# Designing a minibinder for a histidine-containing phosphotransfer protein

The target is a histidine-containing phosphotransfer protein from Fabaceae.

Target sequence: MAEDKDALNKQLLDVIFCMKQEGMVDDHFIYVYSLRENTEDPFFLVALIPEFCSQAREVINQLTHALNNPLLVSCDTMKEYVYKVKGSALSLGASRMAQAFSHFQCAIDNASQEQCIIALNQAKHEFTSLEEKLHVIVQGYNVPEIQKANLCLLM

Starting binder sequence: MSKEEREKQLERFIRLLREAIKEYKNGSKKFSYDLKFMYKLYKRAAENSGNEELIELIDEAEELLKR

Predicted structure:
């Protein structure tokens, strides 16, 4: 029904607005989201978001491993992982997550394992918070009857 | 979103993609996924905007990723 479609679209826009109000994302994310309009592939975000989340999770796992095994993974290698995930976050407009990884990079430069652990835990938190919101957005795009039911349960 | 804001975000795409291409050319296999992710997203932005500089960068990224 047209009213149901409008209500779902408003719910997704409210989620995105709240993400921006909290500072989780910036205006770049709003632009990225707008790319779904007037396009031959309106579902490109549904494909990209899982890739982003999978990449970020792998980087976080690699960094966790590195902090637990400092003789096996160099600081330069850790910085390469950080740069990879920061680039993806910035390209998506996930400014708060990118900032958390910038703080982690600073902790590496300070050569403080305690600061690194604290900063990585904060970056994990920022990623997990973002991932929850991104999943709501992905479920809104996948609107077969089954996916509608799942979206309602999450909300 | 205003035309001014869209142009600002396009400039951000251009800067980030140029950096990603530079790093890819430096031979780091660990970061090739970043170029692939950015290519998929930024191709949409290039097509939607018609921005010539972004289109040229996307063509360069596509050539680098084909090997």
């Amino acid at each position: 029904m047209a009213e149901d479609k409008d209500a779902l679209n408003k719910q997704l826009l409210d989620v995105i607005f709240c993400m921006k109000q909290e500072g989780m994302v910036d205006d770049h994310f709003i632009y990225v989201y707008s790319l779904r309009e007037n396009t031959e592939d309106p579902f490109f975000l549904v494909a990209l978001i899982p890739e982003f989340c999978s990449q970020a999770r792998e980087v976080i796992n690699q960094l966790t491993h590195a902090l637990n095994n400092p003789l096996l993974v160099s600081c330069d290698t850790m910085k390469e992982y950080v740069y990879k995930v920061k680039g993806s976050a910035l390209s998506l407009g996930a400014s708060r997550m990118a900032q958390a990884f910038s703080h982690f990079q600073c902790a590496i430069d300070n050569a403080s394992q305690e600061q690194c652990i604290i900063a990585l835990n904060q970056a994990k938190h920022e990623f997990t918070s973002l991932e929850e919101k991104l999943h709501v957005i992905v479920q809104g795009y996948n609107v077969p009857e089954i996916q509608k039911a799942n979206l309602c349960l999450l909300m | 979103m205003s035309k001014e804001e869209r142009e600002k975000q396009l400039e951000r795409f251009i800067r980030l993609l140029r950096e990603a291409i530079k790093e890819y050319k430096n031979g780091s296999k660990k970061f090739s996924y970043d170029l692939k992710f950015m290519y998929k997203l930024y191709k949409r932005a290039a097509e939607n905007s018609g921005n010539e500089e972004l289109i040229e960068l996307i063509d360069e990224a596509e050539e680098l990723l084909k090997r």

All structures and binding effects described here come from computational prediction, and none from measurements at the bench.

## Step 1: E23N and A45M

Problem: What do E23N in the binder's first helix and A45M in its second do to the starting design?

Solution: The pair is predicted to diminish binding. Asn23 adds a hydrogen bond to target Tyr83, and Met45 extends the alanine's contact with target Leu35 to Val32. However, binder Arg44 loses its hydrogen bond to the Leu35 backbone. The bulkier methionine may disturb its neighbor, but neither substitution is tested alone. The starting design remains the template, the best design so far.

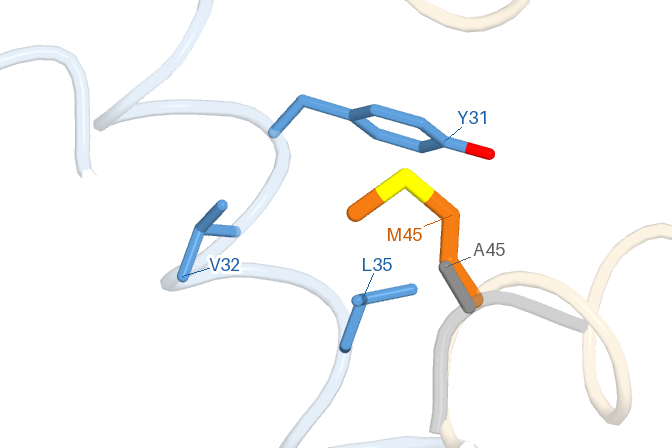
A45M beside target Tyr31, Val32 and Leu35, with the old side chain gray, the new one orange and target residues blue. Throughout, dashed lines are the polar contacts of just the one model drawn; some don't hold up in repeat predictions, and the text doesn't count them.

## Step 2: F13Q and K30R

Problem: How does the template respond to F13Q in the first helix and K30R in the second?

Solution: Predicted affinity is higher. Phe13 lies against target His28 and Tyr31, whereas Gln13 both touches Tyr31 and hydrogen-bonds to it. Lysine and arginine alike only graze the target from position 30. Elsewhere, binder Tyr42 gains a hydrogen bond to target His28, and binder Asp34 a salt bridge to target Lys84. The added polar pairing may explain the gain, though the credit cannot be divided. Both substitutions enter the template.

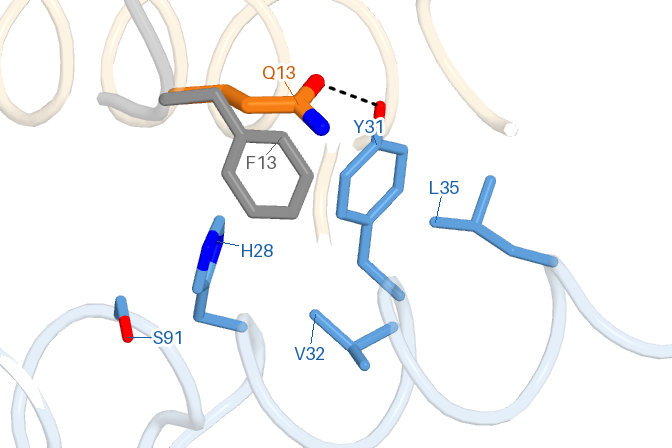
F13Q with target His28, Tyr31, Val32, Leu35 and Ser91.

## Step 3: R12Y

Problem: What happens when R12Y puts an aromatic ring at this first-helix position?

Solution: Predicted binding is about the same, so the template stands. Binder Arg12 forms a salt bridge with target Asp26, hydrogen-bonds to the Leu90 backbone and rests on His28. Tyrosine keeps only the His28 contact. Its ring, along with new packing by binder Gln13 and Leu16, may offset the lost polar interactions.

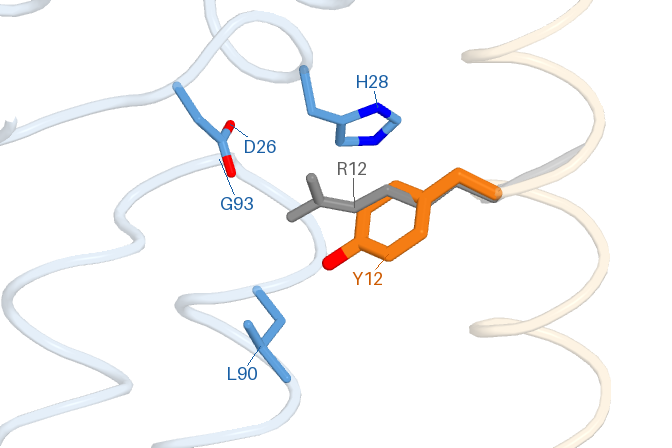
R12Y with target Asp26, His28, Leu90 and Gly93.

## Step 4: Q9R and L41V

Problem: What follows from lengthening a first-helix side chain with Q9R and shortening a second-helix one with L41V?

Solution: Predicted affinity is far lower. Binder Gln9 touches target Asp27, His28 and Tyr31 and hydrogen-bonds to His28, but arginine retains only Tyr31. Val41 still meets target Val32 and Leu48, yet falls short of Ser91. Either loss could matter, and both substitutions are dropped.

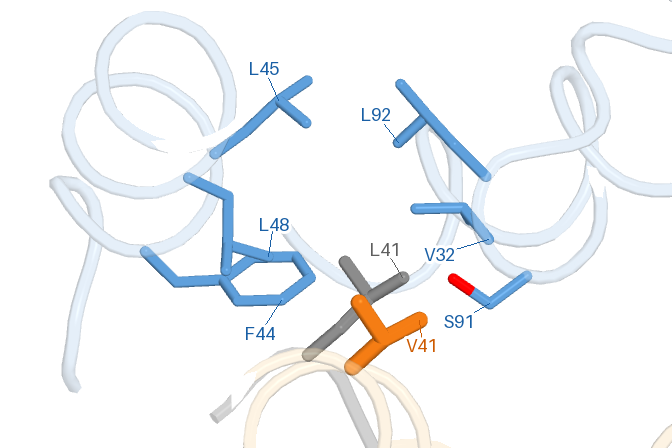
L41V among target Val32, Phe44, Leu45, Leu48, Ser91 and Leu92.

## Step 5: R44W

Problem: How does R44W, in the second helix, affect binding?

Solution: The prediction shows essentially no change, and Arg44 stays. Arginine hydrogen-bonds to target Thr39, forms a salt bridge with Asp41 and touches Phe44. Tryptophan gives up the polar bonds and lies against Thr39 and Phe44, suggesting that broad packing can stand in for charge here.

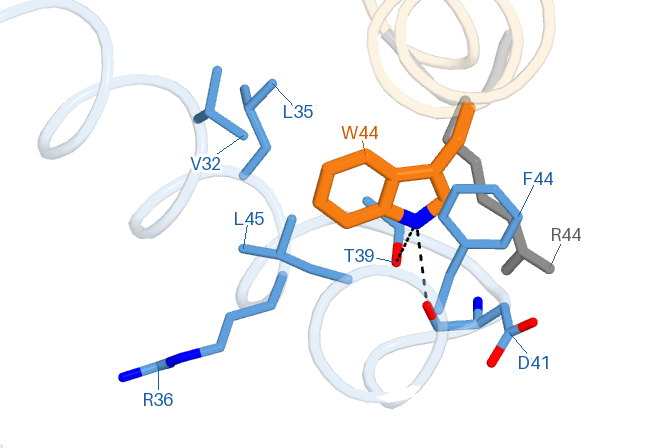
R44W near target Leu35, Thr39, Asp41 and Phe44.

## Step 6: Q13H and F31M

Problem: What is the effect of Q13H in the first helix together with F31M in the second?

Solution: They are predicted to impair binding severely, and neither is kept. His13 still touches target Tyr31, but its hydrogen bond goes to His28 instead. Binder Phe31 sits against target Glu80, Tyr81 and Lys84, while methionine finds no lasting contact. Losing the rigid ring is a plausible cause, although His13 may contribute.

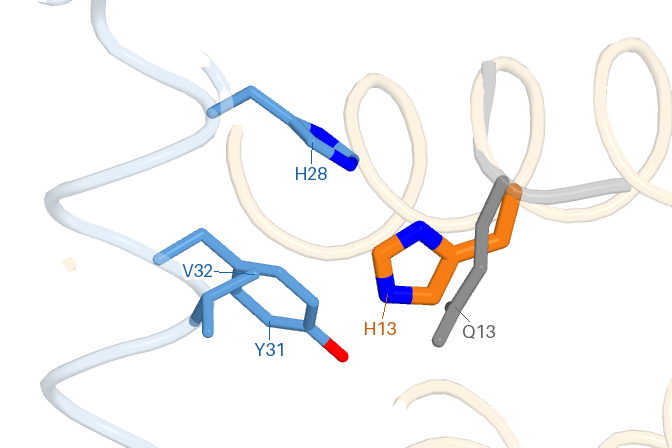
Q13H with target His28, Tyr31 and Val32.

## Step 7: Y33L and Y42Q

Problem: What happens when Y33L and Y42Q replace two tyrosines of the second helix?

Solution: Predicted affinity falls, leaving the template unchanged. Leu33 preserves the contact with target Gln55 and adds Lys84. Binder Tyr42 hydrogen-bonds to target His28 and the Ser91 backbone and rests against Ser91, which glutamine merely brushes. Position 42 looks the likelier cause, but this pair cannot settle it.

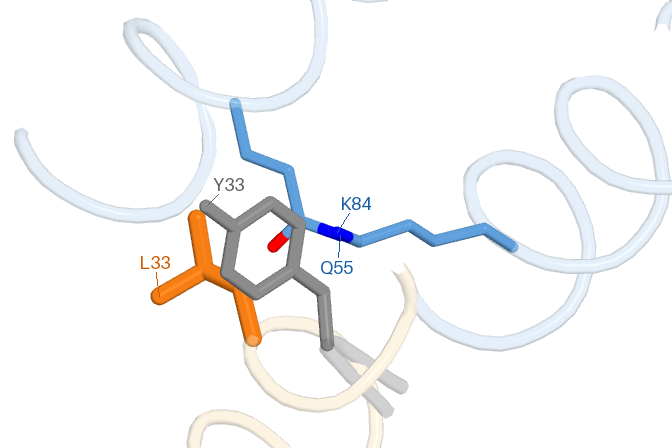
Y33L beside target Gln55 and Lys84.

## Step 8: E19T and M38N

Problem: How does the binder fare with E19T in its first helix and M38N in its second?

Solution: This combination is predicted to diminish binding and is set aside. Glu19 only skims target Tyr83, and threonine makes no stable contact. Met38 covers target Gly87 and Ser91, whereas asparagine offers just a hydrogen bond to Ser91. Glycine leaves the target's helix exposed, so a long nonpolar side chain may suit this spot better.

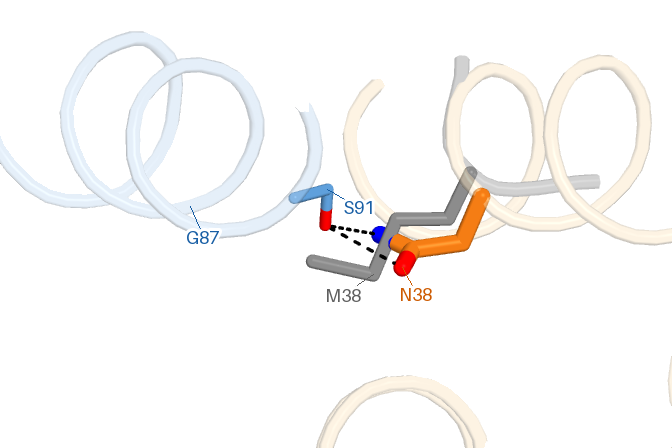
M38N beside target Gly87 and Ser91.

## Step 9: N48S

Problem: What does N48S do toward the end of the second helix?

Solution: Predicted affinity holds roughly steady, and the template keeps Asn48. The asparagine hydrogen-bonds to the backbone of target Asn38, which the shorter serine hardly reaches. This peripheral bond appears to contribute little.

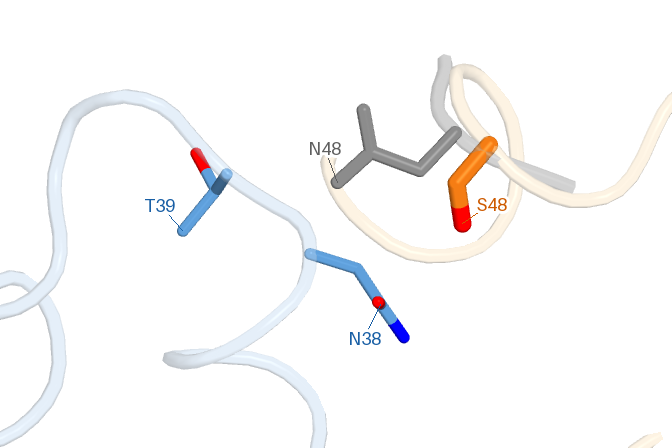
N48S near target Asn38 and Thr39.

## Step 10: M1I

Problem: What is the result of M1I, in the loop at the binder's N-terminus?

Solution: Predicted affinity is lower, so methionine remains. Met1 touches target Asp27, Ile30 and Tyr31, and the branched isoleucine misses Asp27. Farther away, binder Phe31 and Asp34 lose packing against target Lys84. These modest changes do not clearly explain the result.

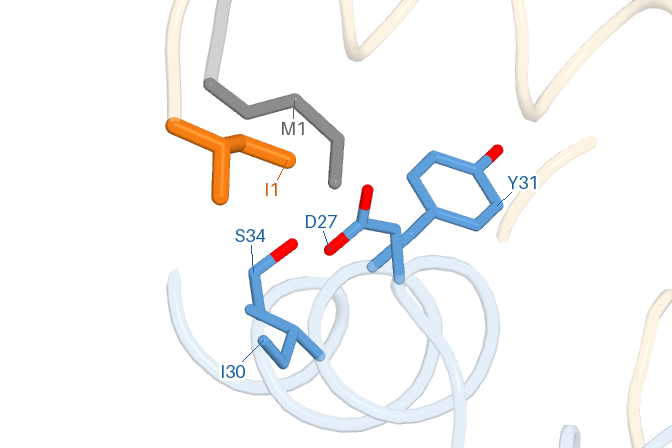
M1I with target Asp27, Ile30, Tyr31 and Ser34.

## Step 11: L41Q

Problem: What happens when L41Q introduces an amide into the second helix?

Solution: It is predicted to impair binding sharply and is discarded. Like leucine, glutamine touches target Val32 and Leu48. It also reaches Phe44 and hydrogen-bonds to the side chain and backbone of Ser91. These surroundings are largely hydrophobic, so the new bonds probably fail to repay the cost of stripping water from the amide.

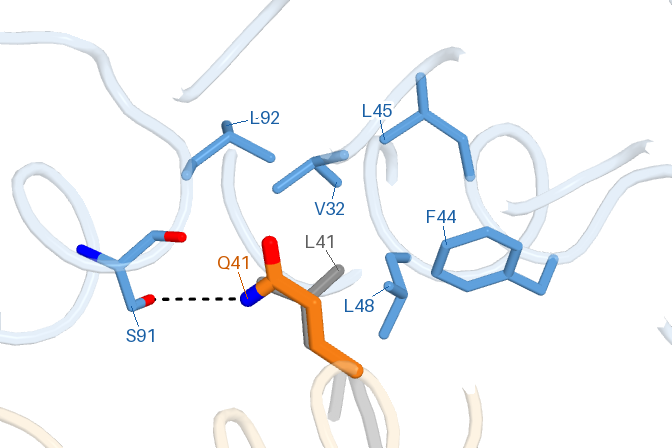
L41Q among target Val32, Phe44, Leu45, Leu48, Ser91 and Leu92.

## Step 12: R12E

Problem: How does the charge reversal R12E affect the template?

Solution: Binding is predicted to diminish, and Arg12 stays. Glutamate still touches target His28 but loses the Asp26 salt bridge and the bond to the Leu90 backbone. Tyrosine loses these too without a predicted penalty, so the difference may lie in placing a negative charge near Asp26, with no ring to compensate.

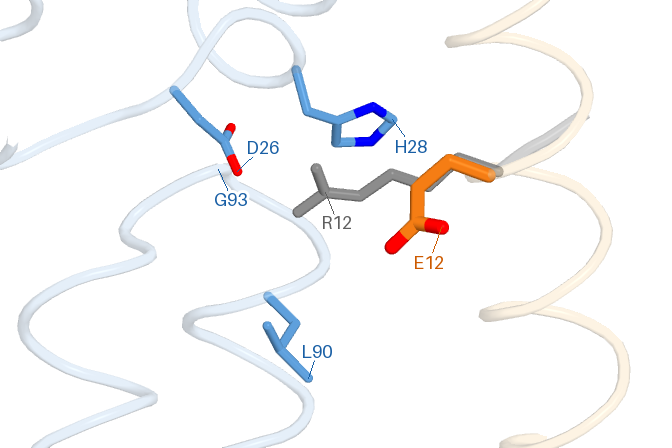
R12E with target Asp26, His28, Leu90 and Gly93.

## Step 13: Y33N and F37E

Problem: What comes of Y33N and F37E, on successive turns of the second helix?

Solution: Predicted affinity drops steeply, and the pair is rejected. In the template, Tyr33 leans on target Gln55, while Phe37 fits against Leu48, Phe52 and Ser88. The variant cannot be placed on the target with confidence, so its contacts are unknown. A charge facing that hydrophobic patch is a likely problem, though Y33N may share the blame.

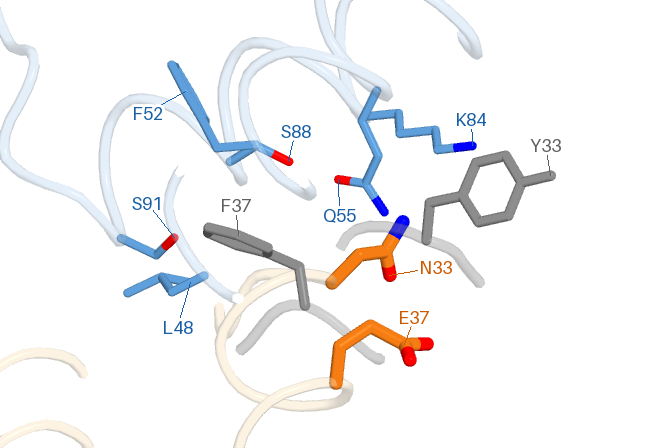
F37E and Y33N with target Leu48, Phe52, Gln55, Lys84, Ser88 and Ser91.

## Step 14: L16F

Problem: What does the larger side chain of L16F do in the first helix?

Solution: It is predicted to impair binding, so leucine is retained. Phenylalanine extends the contact with target Leu90 to Ser91, while binder Phe31 loses touch with target Glu80 and Tyr81. The ring may nudge the binder out of position, but the contacts give no firm explanation.

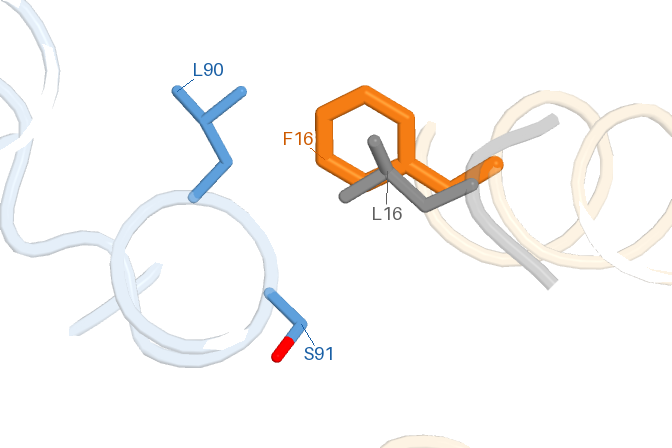
L16F beside target Leu90 and Ser91.

## Step 15: D34T

Problem: What happens when D34T removes a negative charge from the second helix?

Solution: The substitution is predicted to boost binding and joins the template. Aspartate forms a salt bridge with target Lys84, whereas threonine nestles against Tyr83 and Gly87. Binder Phe31 also shifts from target Tyr81 and Lys84 to Tyr83. Close packing by a small, partly nonpolar side chain seems to be worth more here than the charge pair.

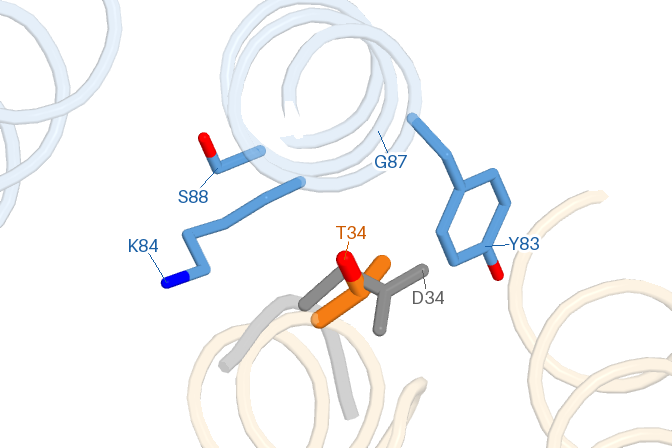
D34T with target Tyr83, Lys84, Gly87 and Ser88.

## Step 16: R12N and Y42Q

Problem: How does the template respond to an amide on each helix, through R12N and Y42Q?

Solution: Predicted affinity is lower, and neither is adopted. Asn12 has no persistent contact, giving up target Asp26 and His28. This time Gln42 keeps tyrosine's hydrogen bonds to target His28 and the Ser91 backbone, but not its packing on Ser91. Both Y42Q variants fare worse in prediction, hinting that the ring matters, although each carries another substitution.

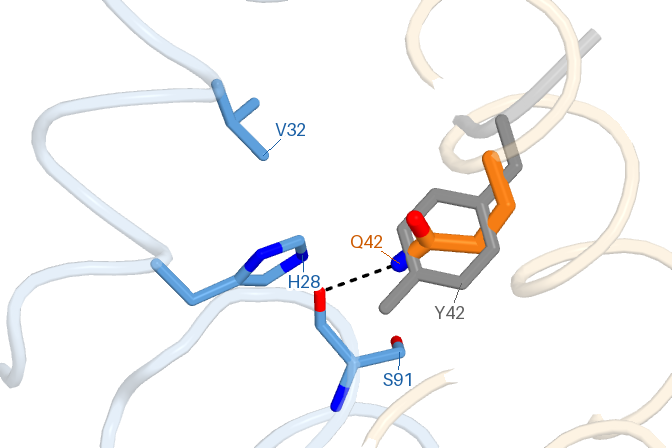
Y42Q with target His28, Val32 and Ser91.

## Step 17: Q9H

Problem: What is the effect of Q9H in the first helix?

Solution: Binding is predicted to improve, and His9 is carried forward. Like glutamine, it touches target Asp27, His28 and Tyr31 and hydrogen-bonds to His28. Nearby, binder Lys8 gains a salt bridge with target Asp27, and binder Glu5 no longer sits close to that like charge. The benefit may come from these improved electrostatics, since position 9 keeps the same partners.

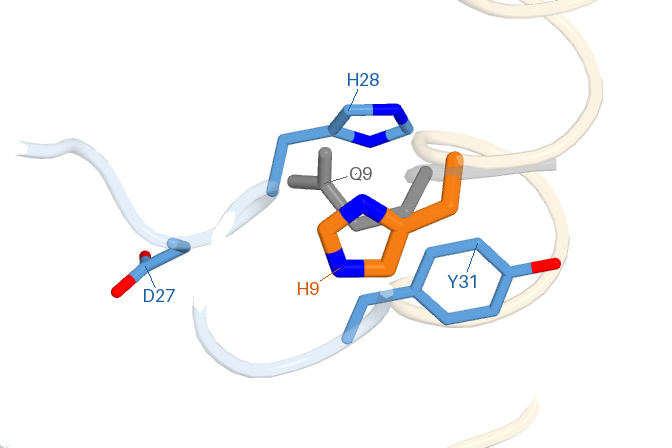
Q9H with target Asp27, His28 and Tyr31.

## Step 18: A20L

Problem: What does A20L do to binding by adding bulk to the first helix?

Solution: Predicted affinity goes down, and alanine stays. Leucine packs against target Tyr83, which alanine scarcely reaches. However, binder Thr34 loses its own contact with Tyr83, and the salt bridge from binder Lys8 to target Asp27 disappears. The new contact may come at the expense of more useful ones.

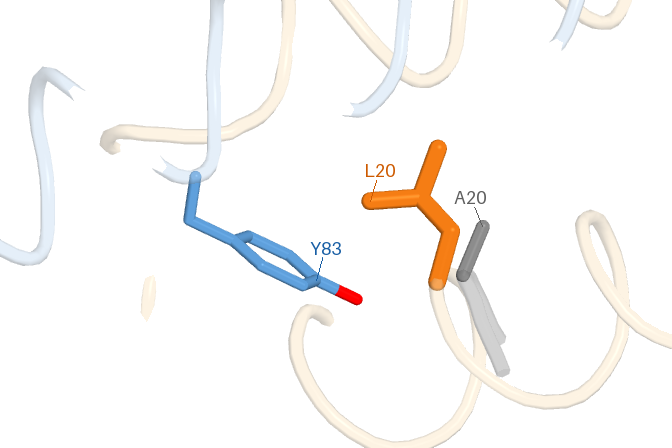
A20L beside target Tyr83.

## The resulting design

The best design is the template from step 17, carrying Q9H, F13Q, K30R and D34T. Its predicted affinity is much higher than that of the starting binder, and its interface is modelled with confidence.

Final binder sequence: MSKEEREKHLERQIRLLREAIKEYKNGSKRFSYTLKFMYKLYKRAAENSGNEELIELIDEAEELLKR

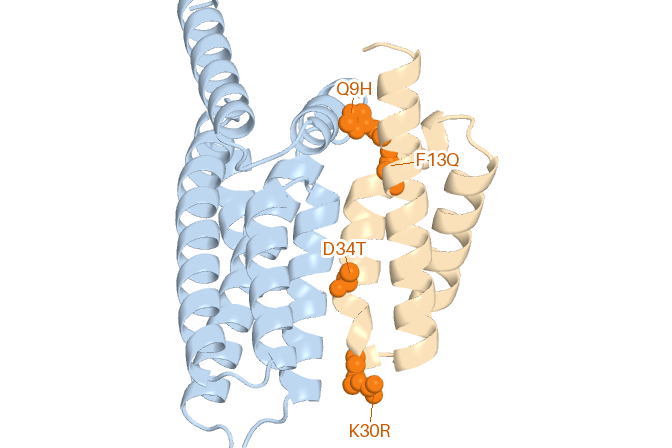
The final complex, with the target pale blue, the binder pale orange and side chains that differ from the start as orange spheres.

## What this target wants from a binder

The predictions favor a hydrophobic center on the binder's second helix. Leu41, against target Val32, Leu48, Ser91 and Leu92, has the clearest support. Phe37 against target Leu48 and Phe52, Met38 over Gly87 and Ser91, and aromatics at binder positions 31 and 42 also appear useful, though they are only tested in paired substitutions. At position 34, threonine against target Tyr83 and Gly87 is preferred to aspartate.

On the first helix, the predictions favor polar side chains that also pack: His9 and Gln13 against target Tyr31, with His9 bonding to His28. In the final model, binder Lys8, Arg12, Arg30 and Lys40 pair with target Asp27, Asp26, Glu80 and Glu51, respectively. Some positions allow alternatives, since tyrosine at 12, tryptophan at 44 and serine at 48 each leave predicted binding about level.

The predictions argue against polar or charged groups in the hydrophobic center, an acid at binder position 12, isoleucine at 1, and extra bulk at 16 or 20. They favor side chains that match their surroundings over those that simply add contacts.